# Reshaping a nanobody against an FmdE domain protein

A phenylalanine on a β-strand, accompanied by two isoleucines and bordered by lysines, marks a site on the formylmethanofuran dehydrogenase subunit E (FmdE) domain-containing protein from Terrisporobacter. This protein is the target, and the binder is a nanobody of 125 residues. All structures and outcomes described here are model predictions, and none comes from an experiment.

Target sequence: MKSLFWEEAVRFHGHECPGLAIGVKACEAIISKMNIKPKKDEIICITENDTCPLDGIKYVFGCDYDKKNLFYKESEELAFNIFNVNNNDSLRIIYKGKNNADSKDEYIKYILNEDIDKLFDFSEVKYSL

Starting nanobody: QVQLVETGGGLVQAGGSLRLSCAASGRIFRVSDVAWFRQAPGTEREFVALITSGGSTNYADSVKGRFVISRDNDKNMAYLQMNSLKSEDTAIYYCGALLVATDEYGNREILDDYWGQGTQVTVSS

Predicted complex (target, then binder):
Amino acid sequence: MKSLFWEEAVRFHGHECPGLAIGVKACEAIISKMNIKPKKDEIICITENDTCPLDGIKYVFGCDYDKKNLFYKESEELAFNIFNVNNNDSLRIIYKGKNNADSKDEYIKYILNEDIDKLFDFSEVKYSL
Amino acid sequence: QVQLVETGGGLVQAGGSLRLSCAASGRIFRVSDVAWFRQAPGTEREFVALITSGGSTNYADSVKGRFVISRDNDKNMAYLQMNSLKSEDTAIYYCGALLVATDEYGNREILDDYWGQGTQVTVSS
Repeated sequence: MKSLFWEEAVRFHGHECPGLAIGVKACEAIISKMNIKPKKDEIICITENDTCPLDGIKYVFGCDYDKKNLFYKESEELAFNIFNVNNNDSLRIIYKGKNNADSKDEYIKYILNEDIDKLFDFSEVKYSL
Repeated sequence: QVQLVETGGGLVQAGGSLRLSCAASGRIFRVSDVAWFRQAPGTEREFVALITSGGSTNYADSVKGRFVISRDNDKNMAYLQMNSLKSEDTAIYYCGALLVATDEYGNREILDDYWGQGTQVTVSS
């Protein structure tokens, strides 16, 4: 386990799953690309997918529907639009990893250990604020 | 997570001026549009003025040329300068922050809005 957030995210989520691993790795990529301070910067997310990966976003960035800093606009992509309110920066991250593993545990390991540039594409956000 | 408090209301004679302030808590205000609405007794709440996060302004016809909306994002503040006040401007004035998403086609959607408790403005003859 090489992810900064994995074990704590598993406690937050309640179990291990590939979706959570994707979410956690996405957060690591977002933090690196945007130079985010997770406990300090205020983050808004417009998520394009409302499944297990979103729990990674919720745990790491403190985004939630009831906190009014998380919004859902469905698309065919496993993607997140991230806005840093503190510096007005934004980034869209899209998962492009492939599940070629024989088991859930192998797929989780692939996600957690793979290079973020091989797991994700990055683009401008689909929605400006 | 945004709380808004309006100040600066009060009693003023017709032809006078007042400056309303809107203080926000939380940095989401910086990416929000700010609007002022007002409500007189027995009427529906009506639009007064709006300033986008980018600084573009829009005014109701009834206040155009007399009211000026502005904002200071560093201080988390918005202002409504009200000049040449008339008795029909008497109302409770509400400050609102609107989180607006704009898609690639220019379509705008309000994701959320936050409103203060209001401040009374009374214009006497």

Residues are numbered sequentially along each chain, without an antibody numbering scheme. In the starting complex, the nanobody's third binding loop, CDR3, covers the target's phenylalanine, F71, and nearby I44 and I46. It also reaches target K68, K73 and the tail from Y127 to L129, while CDR1 meets target E42, I44, N86 and L129.

Each mutant is built from, and compared with, the working design: the best sequence so far, initially the starting nanobody.

## L111A

L111, in the binder's CDR3, rests against target I46 and F71. Replacement with alanine cuts its side chain back to a methyl group.

Predicted binding is much weaker, and the nanobody can no longer be placed on the target with confidence. A likely reason is that leucine fits this nonpolar patch closely, whereas alanine is too short to cover it. The working design keeps L111.

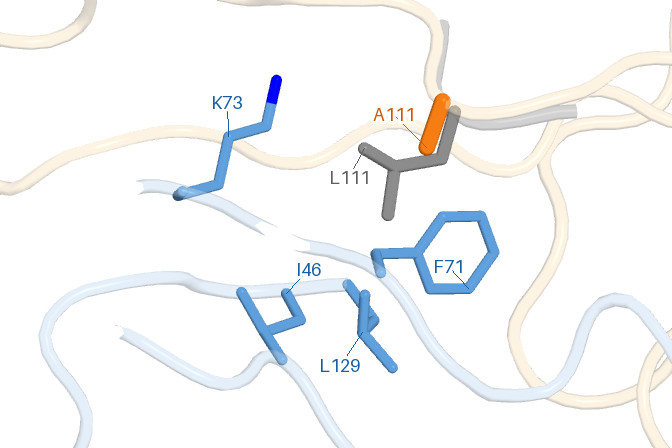
L111A beside target I46, F71, K73 and L129, with the old side chain in gray, the new one in orange and target residues in blue. These views use one predicted model apiece and draw its polar contacts as dashes; the text counts only contacts that most of the models share.

## D103R

This replacement reverses a charge in CDR3, where the binder's D103 lies against target Y127.

The mutant comes out far behind in the prediction and has no reliable binding pose. Arginine may be too long for the space, or its positive charge may be unwelcome near target K73 and K126. D103 stays.

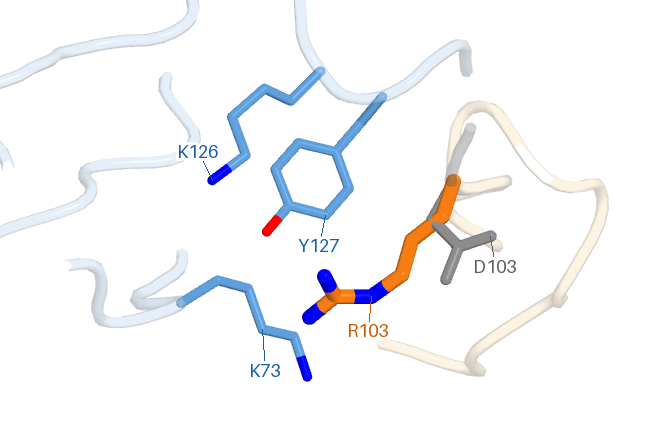
D103R with target K73, K126 and Y127.

## R30F+S53G

In CDR1, the binder's R30 donates a hydrogen bond to the backbone of target N86. In CDR2, S53 only grazes target L129. They become phenylalanine and glycine, respectively.

The pair is inferior by the score. Neither new residue holds a lasting contact with the target. The lost hydrogen bond, an exposed aromatic ring or a more flexible CDR2 could each contribute, but their effects cannot be separated here. Both replacements are dropped.

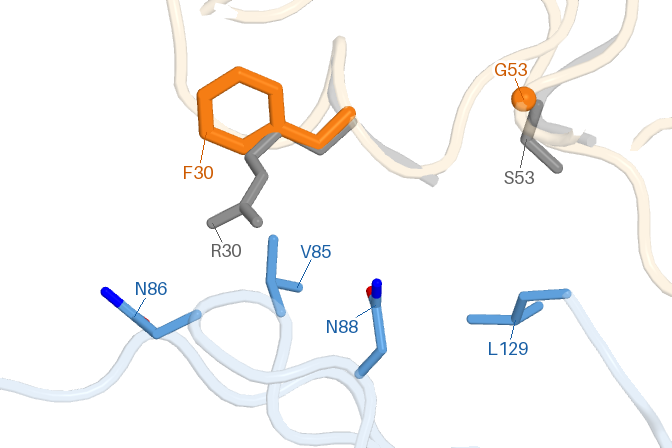
R30F+S53G with target V85, N86, N88 and L129.

## T102Y+L111Y

Two CDR3 residues become tyrosine. The binder's T102 shares a backbone-to-backbone hydrogen bond with target S128, and L111 covers target I46 and F71.

Predicted binding is far weaker, with no dependable pose from which to read new contacts. Either large ring could disturb the fit of the loop, and this mutant alone cannot say which does. The working design is unchanged.

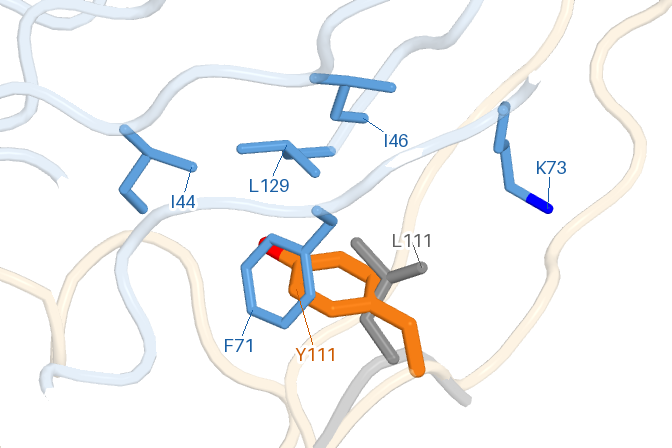
L111Y from the double mutant, laid onto the earlier design's pose, with target I44, I46, F71, K73 and L129.

## L111Y

Tyrosine now replaces only the binder leucine that sits on target I46 and F71.

By the score, the mutant is greatly inferior, and its placement on the target is uncertain. L111Y is therefore sufficient for a large loss. Since both alanine and tyrosine fare badly, the position probably calls for a nonpolar side chain of about leucine's size and shape. Leucine is retained.

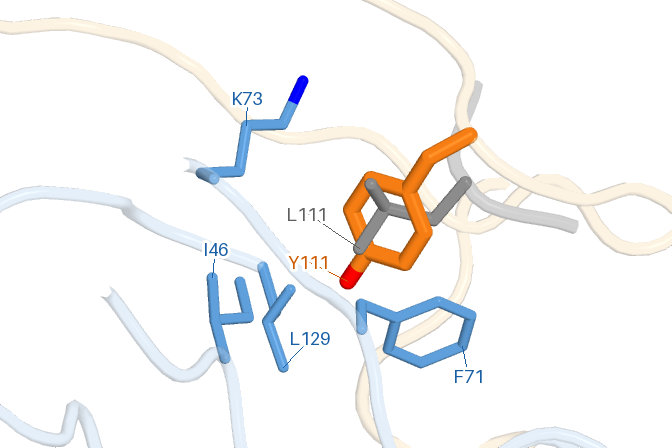
L111Y with target I46, F71, K73 and L129.

## T102Y

The other half of the pair replaces the binder threonine whose backbone bonds to target S128.

This mutant comes out behind in the prediction, though less severely than L111Y. It too lacks a trustworthy pose. Tyrosine has the same backbone groups as threonine, so the effect presumably arises from the side chain: compact, β-branched threonine may help hold the loop in a shape suited to pairing with the target's tail. T102 remains.

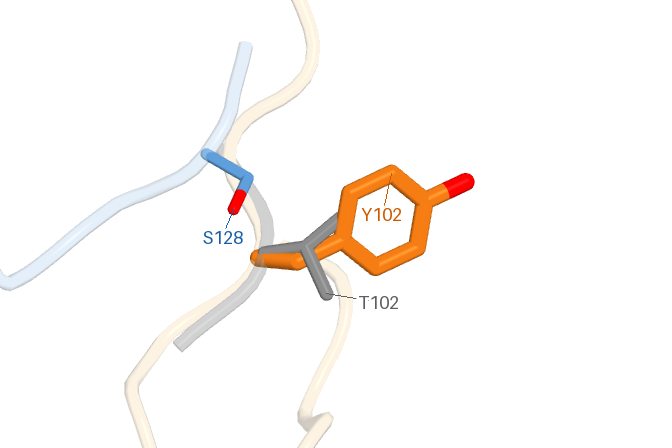
T102Y beside target S128.

## V100I+T102K

The binder's V100, in CDR3, brushes target S128 and L129, and isoleucine lengthens it by one carbon. At the same time, lysine replaces T102, the backbone partner of target S128.

Predicted binding is weaker. I100 makes the same marginal contacts as valine. K102 preserves the backbone pairing and adds another hydrogen bond to S128, while binder L99 loses its contact with target L129. An added hydrogen bond thus does not guarantee a better design. The lost packing or the loss of threonine's shape may outweigh it, although neither replacement can be blamed individually. Neither is kept.

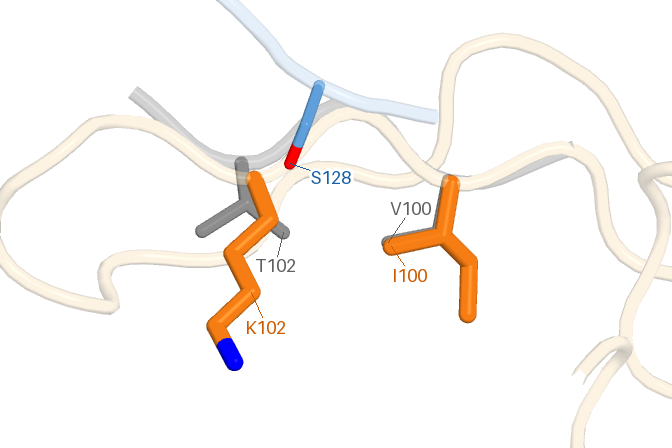
V100I+T102K beside target S128.

## R30N+L99Y

Asparagine replaces binder R30, which bonds to the backbone of target N86. In CDR3, tyrosine replaces L99, which touches target I44, F71 and L129.

The mutant comes out ahead in the prediction. N30 makes no persistent contact. Y99 stays on target F71 but trades I44 and L129 for K68, in a helix. Elsewhere, the binder's framework residue V2 gains contacts with target K67 and K68, and its V31 settles against target I44.

Lysine has a long hydrocarbon stem below its charged tip, so an aromatic ring can pack against it as well as against phenylalanine. Such bridging may explain the gain, though the two replacements have arrived together. R30N+L99Y becomes the working design.

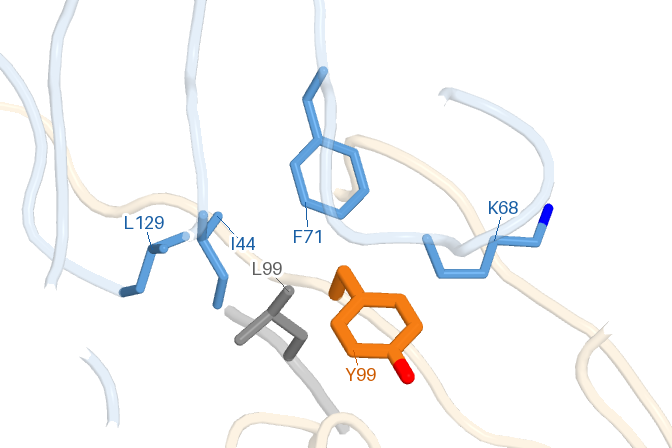
L99Y with target I44, K68, F71 and L129.

## Y99L

Binder Y99, which lies against target K68 and F71, returns to leucine while N30 stays in place.

The result is inferior by the score. L99 resumes its contacts with target I44, F71 and L129. Binder V31 shifts from target I44 back to L129, and V2 leaves K67 and K68. Because only one residue changes, this comparison shows that tyrosine itself is favored and that the neighboring contacts depend on it, perhaps through a small change in how the nanobody sits. The working design keeps Y99 and N30.

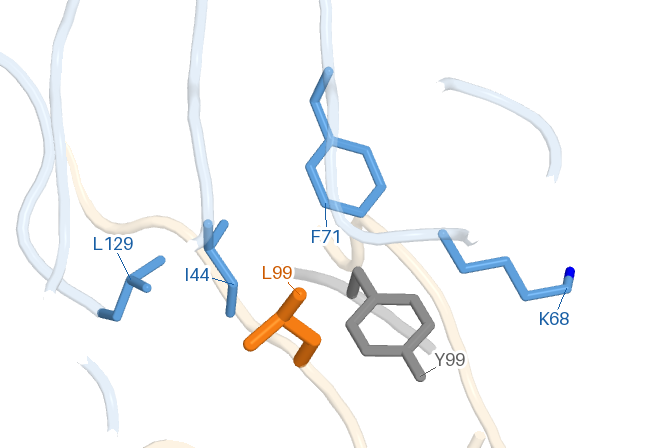
Y99L with target I44, K68, F71 and L129.

## T102H+D113N

Histidine replaces binder T102 opposite target S128. Farther along CDR3, asparagine removes the negative charge of D113, which makes only glancing contact with target K68.

The prediction puts this mutant far behind, and no convincing pose emerges. Every mutant that has given up T102 has lost ground, which casts suspicion on the histidine. Removing a negative charge near a lysine could also be costly, so the cause remains open. Both replacements are discarded.

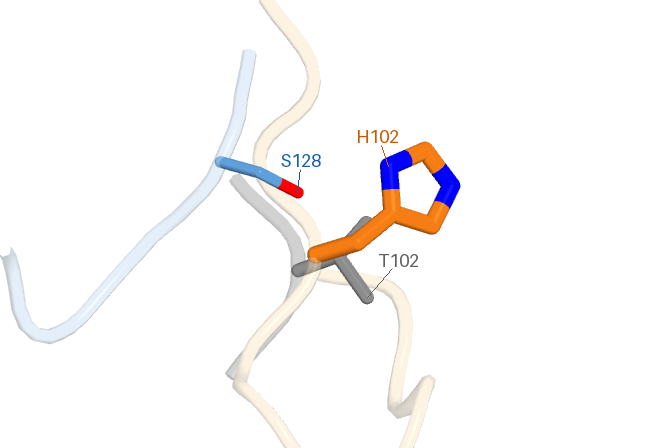
T102H beside target S128.

## G26A

G26, in the binder's CDR1, has no stable contact with the target. Alanine adds a methyl group there.

Predicted binding is stronger. A26 makes no stable contact either, so the contacts do not explain the gain. One possibility is that alanine, which allows fewer backbone conformations than glycine, steadies the loop carrying R27 and I28. G26A joins the working design.

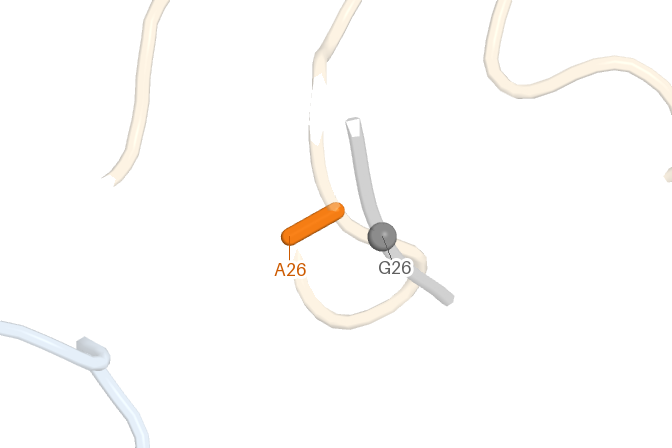
G26A, with no target residue near enough to be drawn.

## Y114F

At the end of CDR3, binder Y114 leans on target K68. Phenylalanine preserves the ring and removes its hydroxyl group.

The mutant is markedly inferior by the score. F114 still touches K68, leaving so large a loss unexplained by the contacts. The hydroxyl may suit the polar surroundings of the lysine or support the nanobody's own structure. Y114 is kept.

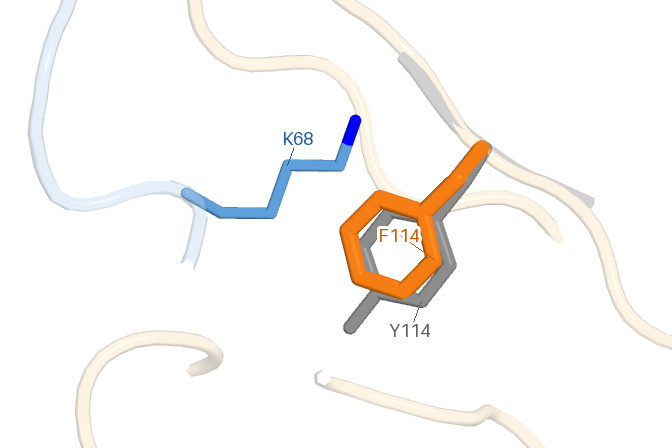
Y114F beside target K68.

## V31M+D112E

Both replacements lengthen a binder side chain. V31, in CDR1, touches target I44. D112, in CDR3, lies against target K68 and F71 and forms a salt bridge with K68.

Predicted binding is much weaker, and the arrangement of the complex becomes uncertain. Glutamate preserves the charge but may carry it beyond the best position for the salt bridge, while methionine may crowd I44. Either or both could be responsible. V31 and D112 remain.

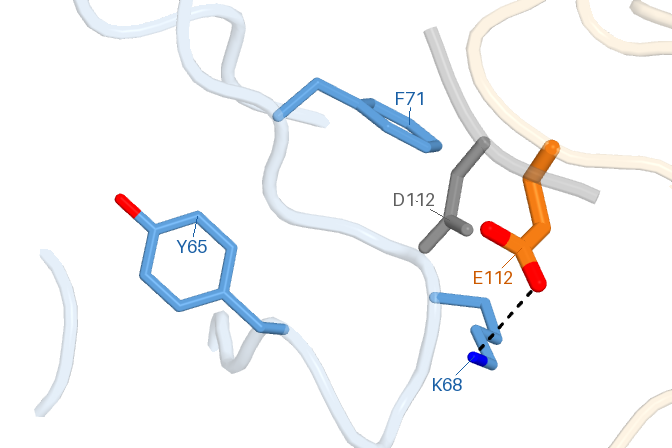
D112E with target Y65, K68 and F71.

## I28T+A101L

In the working design, I28 of CDR1 contacts target I44, K68 and N69, and A101 of CDR3 touches target Y127. The first becomes smaller and polar, the second larger and more hydrophobic.

This pair is superior by the score. T28 keeps the contacts of isoleucine and adds a hydrogen bond to the backbone of target K68. L101 reaches across target I46, K73, Y127 and L129. Binder R27 gains packing against target E42, whereas D103 loses its packing on target Y127, and E109 and L111 lose theirs on target K73.

Leucine plausibly fills space between the target's strands and tail, and threonine offers a hydroxyl while keeping a branched shape. The share due to each is unknown. Both enter the working design.

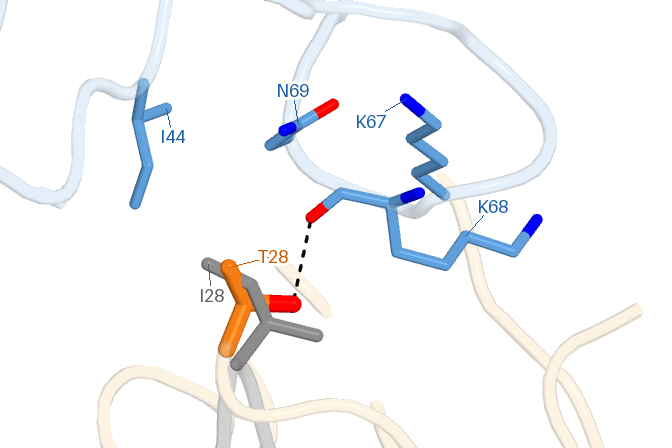
I28T with target I44, K67, K68 and N69.

## Y114P

Proline replaces binder Y114, whose side chain rests on target K68.

The mutant falls far behind in the prediction. P114 still contacts K68, as F114 did, so merely touching that lysine is not enough. Proline restricts the backbone and removes the aromatic ring, but what the two replacements share is the loss of the hydroxyl, suggesting that the whole tyrosine side chain matters. Y114 stays.

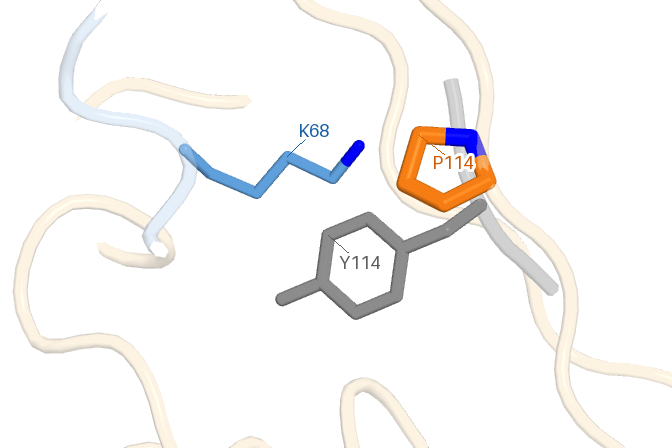
Y114P beside target K68.

## The resulting design

The best design carries G26A+I28T+R30N+L99Y+A101L. Its predicted binding is much stronger than that of the starting nanobody, and its interface is modelled with confidence.

Final sequence: QVQLVETGGGLVQAGGSLRLSCAASARTFNVSDVAWFRQAPGTEREFVALITSGGSTNYADSVKGRFVISRDNDKNMAYLQMNSLKSEDTAIYYCGALYVLTDEYGNREILDDYWGQGTQVTVSS

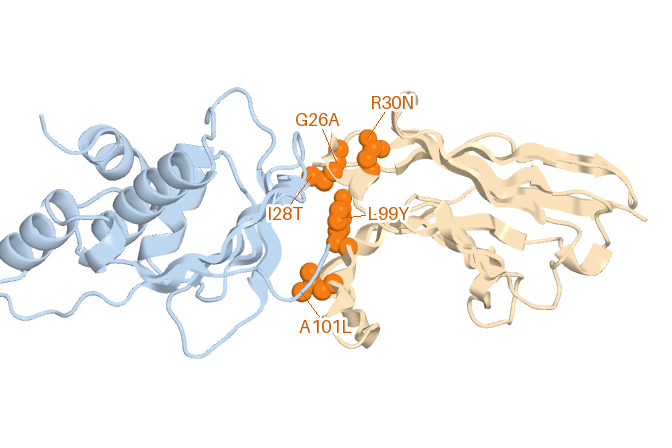
The whole final complex, with the target in pale blue, the binder in pale orange and side chains that differ from the start as orange spheres.

## What this target wants from a binder

The predictions favor closely fitted nonpolar side chains over the target's strands. Binder L111 covers target I46 and F71, V31 rests on I44, and L101 spans the space from I46 and K73 to the tail. At binder position 99, tyrosine is preferred to leucine, probably because it links target F71 with K68.

Target K68 is the hub of the modelled interface. The binder surrounds it with V2, T28, Y99 and Y114, bonds to its backbone through T28, and pairs its charge with D112. Further salt bridges join binder R27 to target E42 and binder E109 to target K73, though neither binder residue is varied here. Threonine is the favored residue at binder position 102, where the backbone pairs with target S128, and alanine is preferred to glycine at 26 despite making no steady contact.

The predictions argue against alanine or tyrosine at binder position 111, a bulky residue at 102, arginine at 103, and phenylalanine or proline at 114. They also disfavor lengthening 31 and 112 together. Even replacements that preserve a ring or a charge deserve caution around the target's K68.